# Nanobody mutations at the loop surface of a cupredoxin-like domain

The binder covered a surface made mostly of loops on an EfeO-type cupredoxin-like domain-containing protein from Nitrosomonadales. Proline, isoleucine and phenylalanine side chains lay there alongside charged ones. The binder was a 124-residue nanobody (VHH), numbered sequentially along its chain rather than by an antibody scheme.

Target sequence: MKISLLLLTWAYLGLVTISMTVSAAPNEISREQQARKPITVTIDAFQFQPDEIMIKRGQSIIFINKDEVPHTVTPDKNRHFIPSGIIKGGEQHEVLFESVGVQDYSCDFHPSMRGRVIVK

Starting binder sequence: QVQLVESGGSLVQPGGSLRLSCAASGRTFLIKAIGWFRQAPGKEREFVAAIKWDDGSTNYADSAKGRFTLSRDNTKNTVYLQMNSLKPDDTAVYYCAASPIGDDVEDRRSYAYWGQGTQVTVSS

Predicted starting complex, target first:
């Protein structure tokens, strides 16, 4: 499955630029104003880059496949993040991380390709 | 992992025939389709033919229809490409590829595993 989550907690792609001119404002933080730039991991030369990353619960990572061959982002243990499914060469896929803890993953097609997301 | 080894490429005259072989090994249970692609000098890699592993159905590029035939040996994890009526335009490196997907068999981006290639040269 492709892009599975855009409506869950944030919009990304063409993200709303948050102005810092009001950093002292006592504001009600809107989801759009708190929208963060996408966190990305690149798949290149059969490697996840970076292969270890720390994020907050509820954040997503966009996995961008720069290889010509397909890859997957699959949890090593069924730890409640939904696997990416197949990411064809030149494509990308967003993975949502909702469970706190260390989330190890690999590619189903190339088991030596490993990565880690630390979710806090 | 799946490893693929092509063989059978050689020099032949126009009108000749060749049989290419693709032997799969390793985690072959992952294979949903085997495809042949080719790349001539200065050109992009293009689809030639594919066979689906589950039902044996085949798909051929227009340039291959009527001249090339895919088959497989059910006991050896091996696929054969019989190429008849070869033309100089068939000169290329031929690559065997395996797809763990089984769909979009003409799309090279569906293939996770690739062999090293075997050279076919058709020369008068």
């Amino acid at each position: 499955m492709k892009i599975s989550l855009l409506l869950l907690t944030w919009a990304y792609l063409g993200l709303v630029t948050i102005s810092m001119t009001v950093s002292a404002a006592p504001n009600e933080i809107s989801r759009e104003q708190q929208a963060r730039k996408p966190i990305t991991v690149t798949i290149d030369a059969f490697q996840f880059q970076p292969d270890e990353i720390m994020i907050k619960r509820g954040q997503s990572i966009i996995f961008i496949n720069k290889d010509e061959v397909p890859h997957t982002v699959t949890p090593d243990k069924n730890r409640h993040f939904i696997p990416s499914g197949i990411i064809k060469g030149g494509e990308q896929h967003e993975v949502l991380f909702e469970s706190v803890g260390v989330q190890d993953y690999s590619c189903d097609f190339h088991p030596s390709m490993r990565g880690r997301v630390i979710v806090k | 992992q799946v490893q693929l080894v092509e063989s059978g490429g050689s020099l032949v005259q126009p009108g000749g025939s060749l049989r290419l072989s693709c032997a799969a090994s390793g985690r072959t249970f992952l294979i949903k389709a085997i495809g042949w692609f080719r790349q001539a000098p200065g050109k992009e890699r293009e689809f030639v033919a594919a066979i689906k592993w589950d039902d044996g159905s085949t798909n051929y590029a227009d340039s291959a229809k009527g001249r090339f035939t895919l088959s497989r040996d059910n006991t050896k994890n091996t696929v054969y490409l019989q190429m008849n009526s070869l033309k100089p335009d068939d000169t290329a490196v031929y690559y065997c590829a395996a797809s763990p997907i089984g769909d979009d068999v003409e799309d090279r981006r569906s293939y996770a595993y690739w062999g090293q290639g075997t050279q076919v040269t058709v020369s008068s």

Every structure and every effect on binding described here was computed, not measured.

In the starting model, CDR3 made most of the contacts. Its P100, I101, A112 and Y113 lay against a nonpolar patch formed by the target's P70, I86 and F109, while its D104 and D107 paired with the target's K88. Each trial was built on the best design so far, called the reference, and compared with it.

## CDR3 against the target's loops

Trial 1 made R109→G in CDR3, removing an arginine that rested against the target's G89. The predicted consequence was preserved binding, and the reference stayed as it was. The glycine only grazed the target's E68, V69, P70, K88 and G89. In this starting pose, the arginine's packing apparently contributed little.

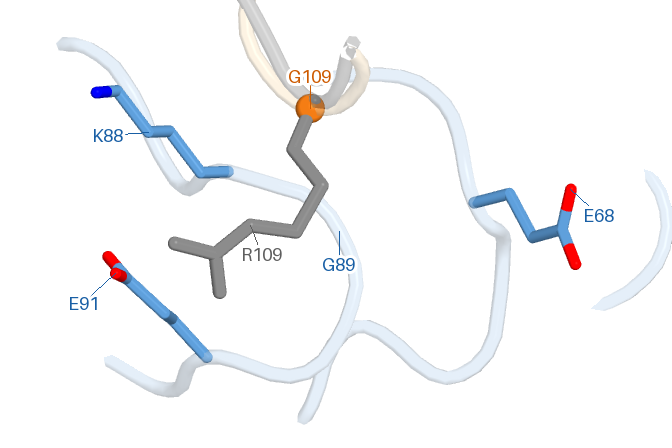
R109→G beside the target's E68, K88, G89 and E91, with the old side chain gray, the new one orange and target residues blue. Each close-up shows one of several predicted models, with close polar atoms joined by dashes; only those that persist from model to model count as bonds in the text.

Trial 2 tested S110→Y, at a CDR3 serine that lightly brushed the target's P70 and K88. This variant's predicted binding was far weaker than the reference's. It could not be placed on the target with confidence, so its contacts were unknown. A site holding a small serine may have lacked room for an aromatic ring.

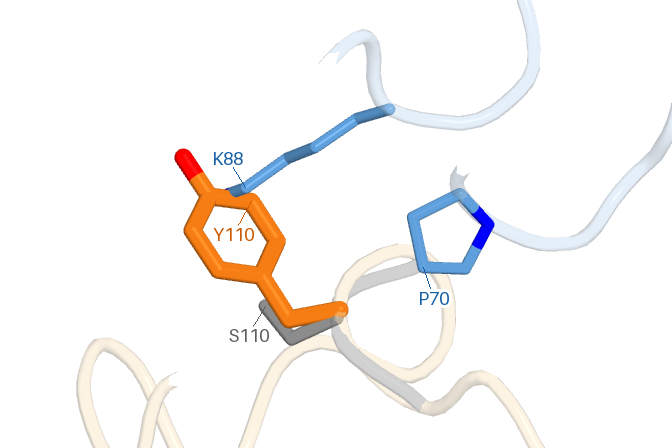
S110→Y laid onto the reference pose, near the target's P70 and K88.

Trial 3 combined P100→L and Y113→T in CDR3. Both original residues lay against the target's F109, and the tyrosine also hydrogen-bonded to its backbone. Once these mutations were made, the modelled interaction was severely undermined. No reliable pose emerged. Losing the proline's backbone constraint or the tyrosine's contacts could have been responsible, but the pair did not separate the two.

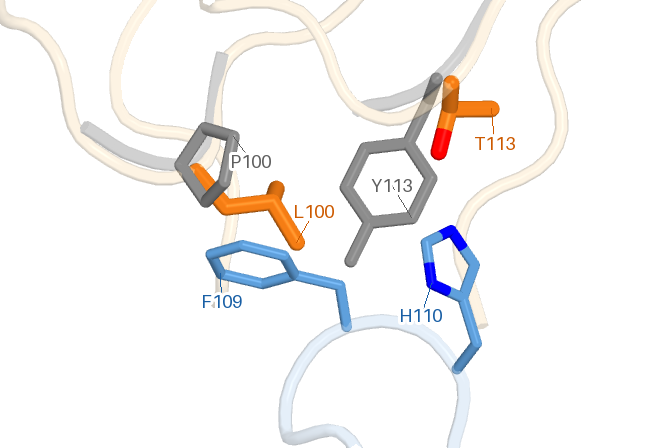
P100→L and Y113→T beside the target's F109 and H110.

Trial 4 made D107→N, at a CDR3 aspartate that formed a salt bridge with the target's K88. On assessment, the binder was predicted to underperform the reference. Its placement was uncertain. Asparagine is about the size of aspartate but neutral, so the result suggested that the negative charge facing the lysine mattered.

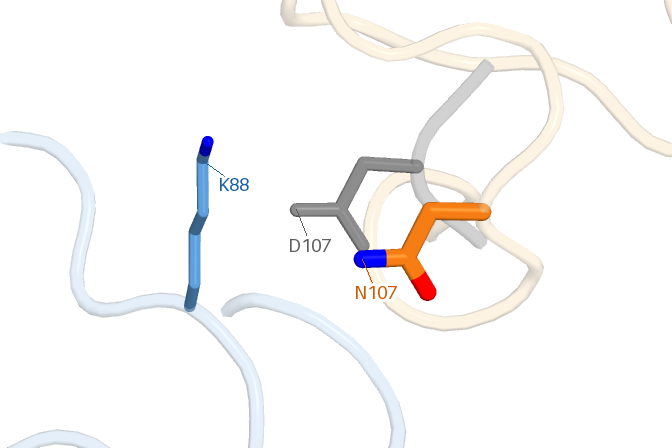
D107→N beside the target's K88.

## CDR1 and CDR3 around the target's P111, F109 and K88

Trial 5 paired R27→Y in CDR1 with Y111→F in CDR3. The arginine had only skimmed the target's D108 and P111, and the tyrosine had done the same at V69 and P70. The variant was predicted to be a much weaker binder than the reference. It had no dependable pose, and the faint original contacts did not explain so large a loss.

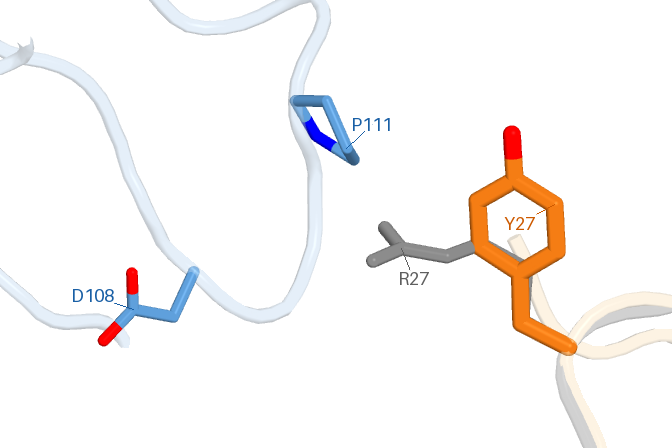
R27→Y laid onto the reference pose, near the target's D108 and P111.

Trial 6 brought together P100→H and Y111→M, replacing the proline on the target's F109 and the tyrosine at the fringe of its V69 and P70. With both in place, the binder's affinity was expected to fall sharply. The model again left its position unresolved. Either mutation could have altered the shape of CDR3, since proline restricts the backbone and a tyrosine can support a loop from within.

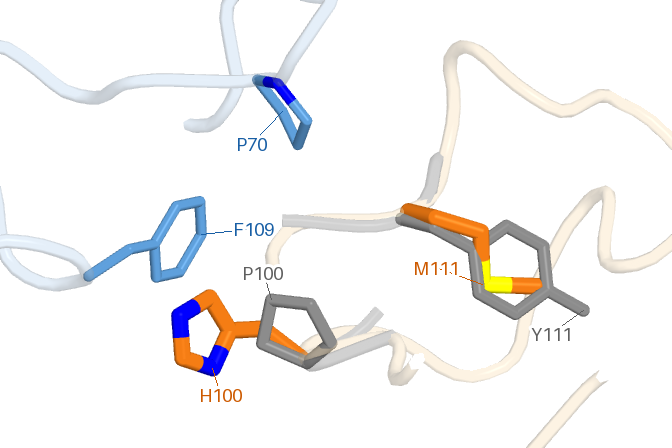
P100→H and Y111→M laid onto the reference pose, near the target's P70 and F109.

Trial 7 combined P100→F with D104→W in CDR3, at the proline touching the target's F109 and an aspartate bridged to its K88. The computed consequence was greatly weakened binding. No trustworthy complex was obtained. Tryptophan could not form the salt bridge, and both new side chains were bulky, but neither mutation could be blamed alone.

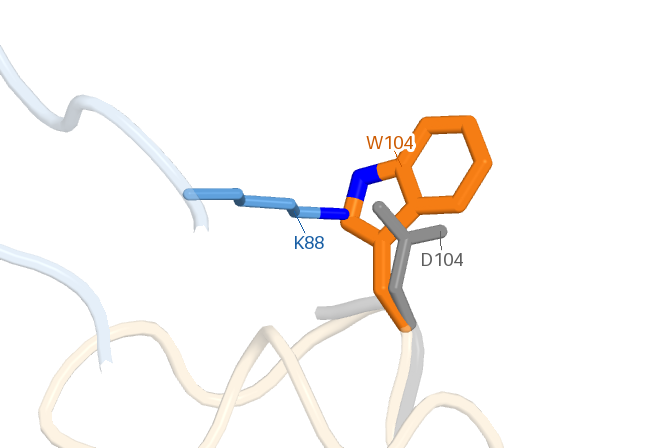
D104→W laid onto the reference pose, near the target's K88.

Trial 8 made R27→M and L30→I, both in CDR1. The arginine had been at the margin of the target's D108 and P111, and the leucine had no consistent contact. Predicted binding for this variant was stronger than the reference's, and it became the new reference with both mutations.

M27 now packed against the target's P111, and I30 against its F109. Both nonpolar side chains suited these rings and probably extended the buried surface, though their separate shares were unknown. Elsewhere, the binder's R109 moved close to the target's K88, bringing like charges together.

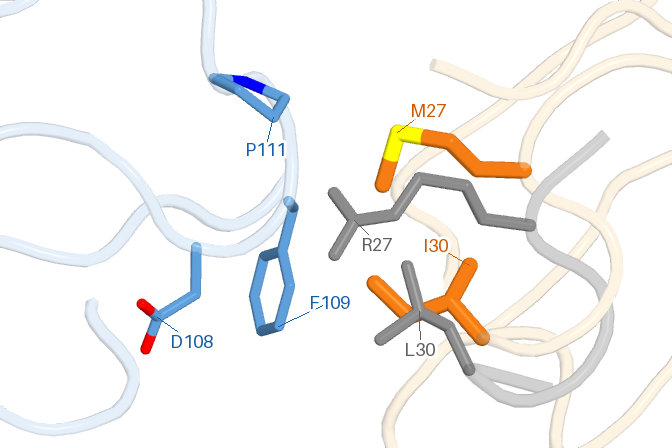
R27→M and L30→I beside the target's D108, F109 and P111.

## The flanks at the target's E91 and P111

Trial 9 tested R109→E. In the new reference, this arginine lay against the target's K88 despite their shared charge, and formed a salt bridge with its E91. Once the mutation was made, the predicted interaction was badly undermined. The variant had no convincing pose. Glutamate might have suited K88, but it would have faced E91 with a like charge and added another acid near the binder's D104 and D107. Repulsion was a plausible cause, and was compatible with neutral glycine having been tolerated earlier.

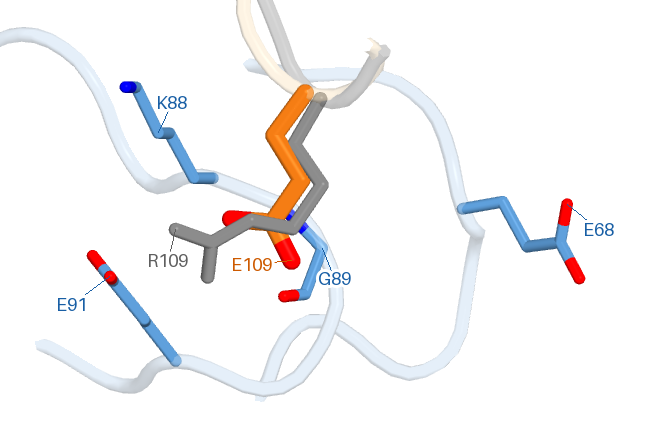
R109→E laid onto the reference pose, near the target's E68, K88, G89 and E91.

Trial 10 made M27→V, shortening the side chain that sat on the target's P111. The binder was assessed as likely to underperform the reference. Valine kept no stable contact with the target, and the binder's I30 also lost its packing on the target's F109. Nonpolar character alone seemed insufficient here, and methionine's flexible reach may have helped seat CDR1.

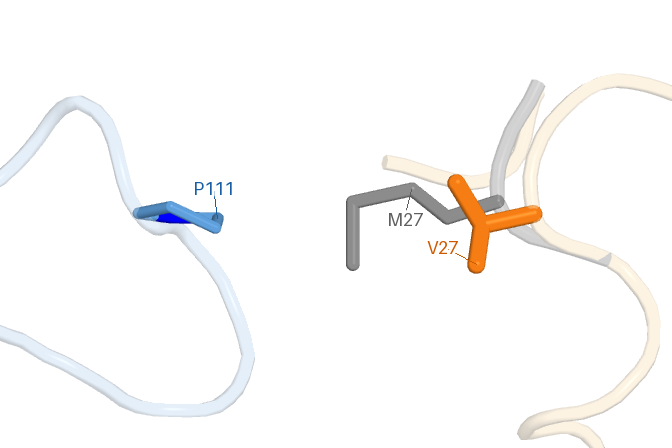
M27→V beside the target's P111.

Trial 11 combined M27→R with F29→S in CDR1. The methionine had covered the target's P111, while the phenylalanine made no lasting contact. The variant was a weaker binder than the reference in the prediction. R27 hydrogen-bonded to the backbone of the target's D108, S29 remained off the interface, and the binder's R109 left its close approach to K88. The hydrogen bond may have been a poor trade for nonpolar packing, although F29 could also have been supporting the loop.

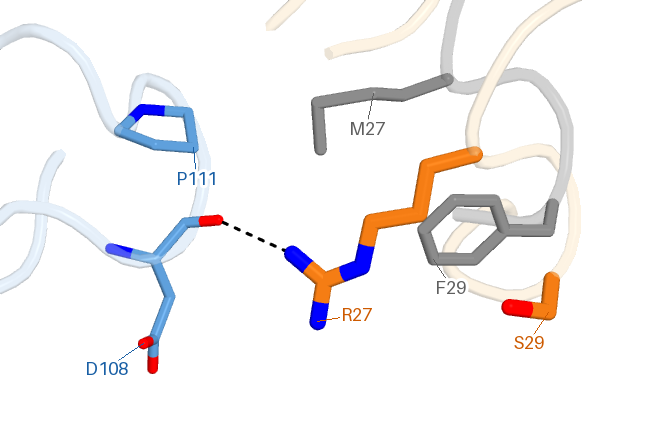
M27→R and F29→S, shown with the target's D108 and P111.

## CDR3 from the target's H110 to its E91

Trial 12 made Y113→D at the end of CDR3. The tyrosine had packed against the target's F109 and H110 and hydrogen-bonded to the backbone of F109. With aspartate there, affinity was expected to rise, and the mutation was carried into a new reference alongside M27 and I30.

D113 hydrogen-bonded to the target's H110, and the binder's framework residue Q1 gained a backbone-to-backbone hydrogen bond with the target's F109. The smaller side chain may have offered histidine a good polar partner while letting the binder's N-terminus approach. The aromatic ring was evidently dispensable in this background.

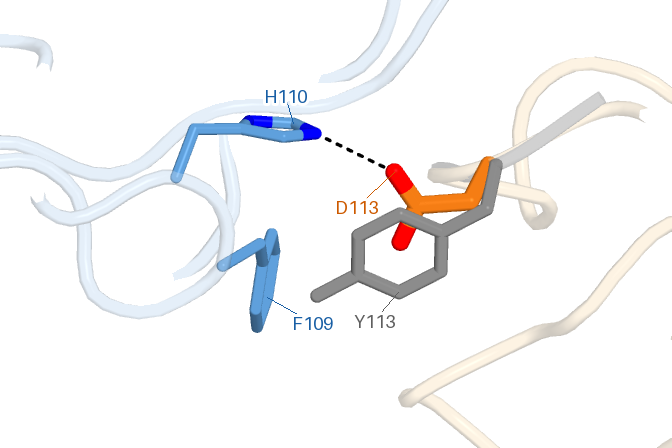
Y113→D beside the target's F109 and H110.

Trial 13 paired M27→R with R109→S. The methionine had rested on the target's P111. The arginine had lain along the target's K88, hydrogen-bonded to the backbone of G89 and formed a salt bridge with E91. The predicted consequence was much weaker binding than the reference's.

R27 retained packing on P111 and hydrogen-bonded to the backbone of the target's D108, but S109 made only glancing contact with its E68, P70, K88 and G89. Arginine at 109 may have become more valuable since trial 1, having acquired polar partners. The accompanying mutation at 27 left that inference open.

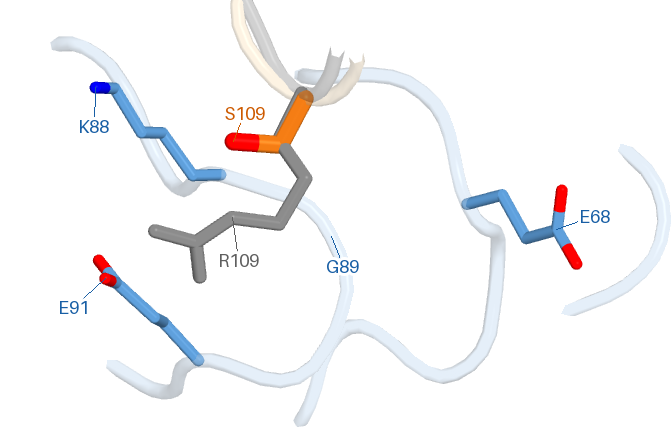
R109→S beside the target's E68, K88, G89 and E91.

Trial 14 tested P100→H alone, at the proline lying against the target's F109. This variant's modelled binding was weaker than the reference's. Histidine still packed on F109, but the binder's I30 lost contact with that ring, and its R109 lost the hydrogen bond to the target's G89. A larger residue without proline's backbone constraint probably shifted the surrounding loops, which would also fit the earlier variants at this position.

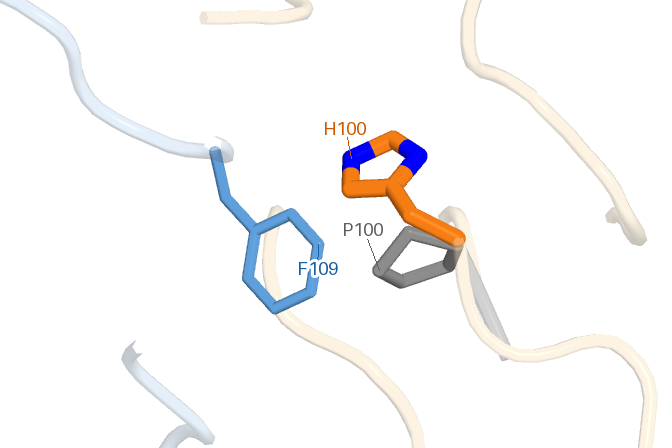
P100→H beside the target's F109.

Trial 15 made A112→F in CDR3. The alanine had nestled against the target's P70 and F109, with a backbone hydrogen bond to its H110. Once the mutation was made, the computed interaction was heavily undermined. No pose could be assigned with confidence. A space that fitted a methyl group was probably too tight for a phenyl ring.

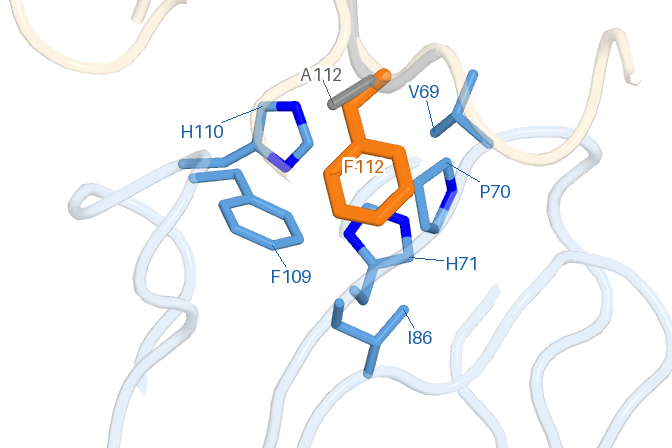
A112→F laid onto the reference pose, among the target's V69, P70, H71, I86, F109 and H110.

## The complex as a whole

The best design overall came from trial 12 and carried R27→M, L30→I and Y113→D. It was predicted to bind far better than the starting nanobody, and its interface was modelled with confidence.

Final binder sequence: QVQLVESGGSLVQPGGSLRLSCAASGMTFIIKAIGWFRQAPGKEREFVAAIKWDDGSTNYADSAKGRFTLSRDNTKNTVYLQMNSLKPDDTAVYYCAASPIGDDVEDRRSYADWGQGTQVTVSS

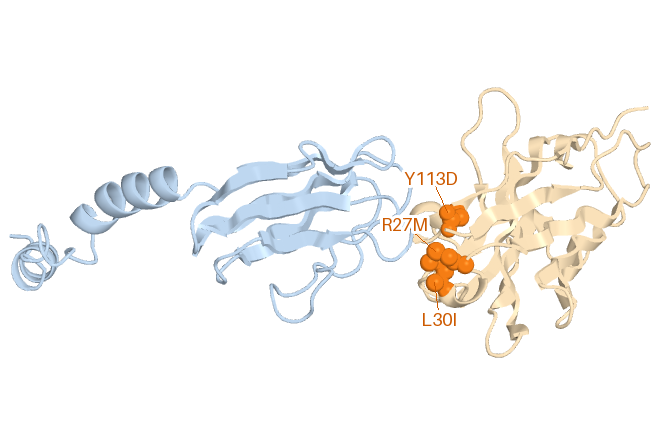
The final complex, with the target pale blue, the binder pale orange and side chains that differ from the start as orange spheres.

## What this target wants from a binder

The predictions favored closely fitted nonpolar contacts across the target's P70, I86, F109 and P111. On the binder, that meant proline at 100, a small alanine at 112 and a long, flexible methionine at 27. Isoleucines at 30 and 101 completed this surface, though neither was tested alone.

Around that patch, the models favored matched polar partners. The binder's D104 and D107 paired with the target's K88, which also received a hydrogen bond from the binder's S110. The binder's R109 reached E91, and its untested R108 reached E68. A short aspartate at 113 suited the target's H110, with the binder's Q1 bonding to the neighboring backbone.

The predictions argued against aromatic bulk at binder positions 110 and 112, replacing P100, neutralizing D107, placing an acid at 109 and shortening M27 to valine.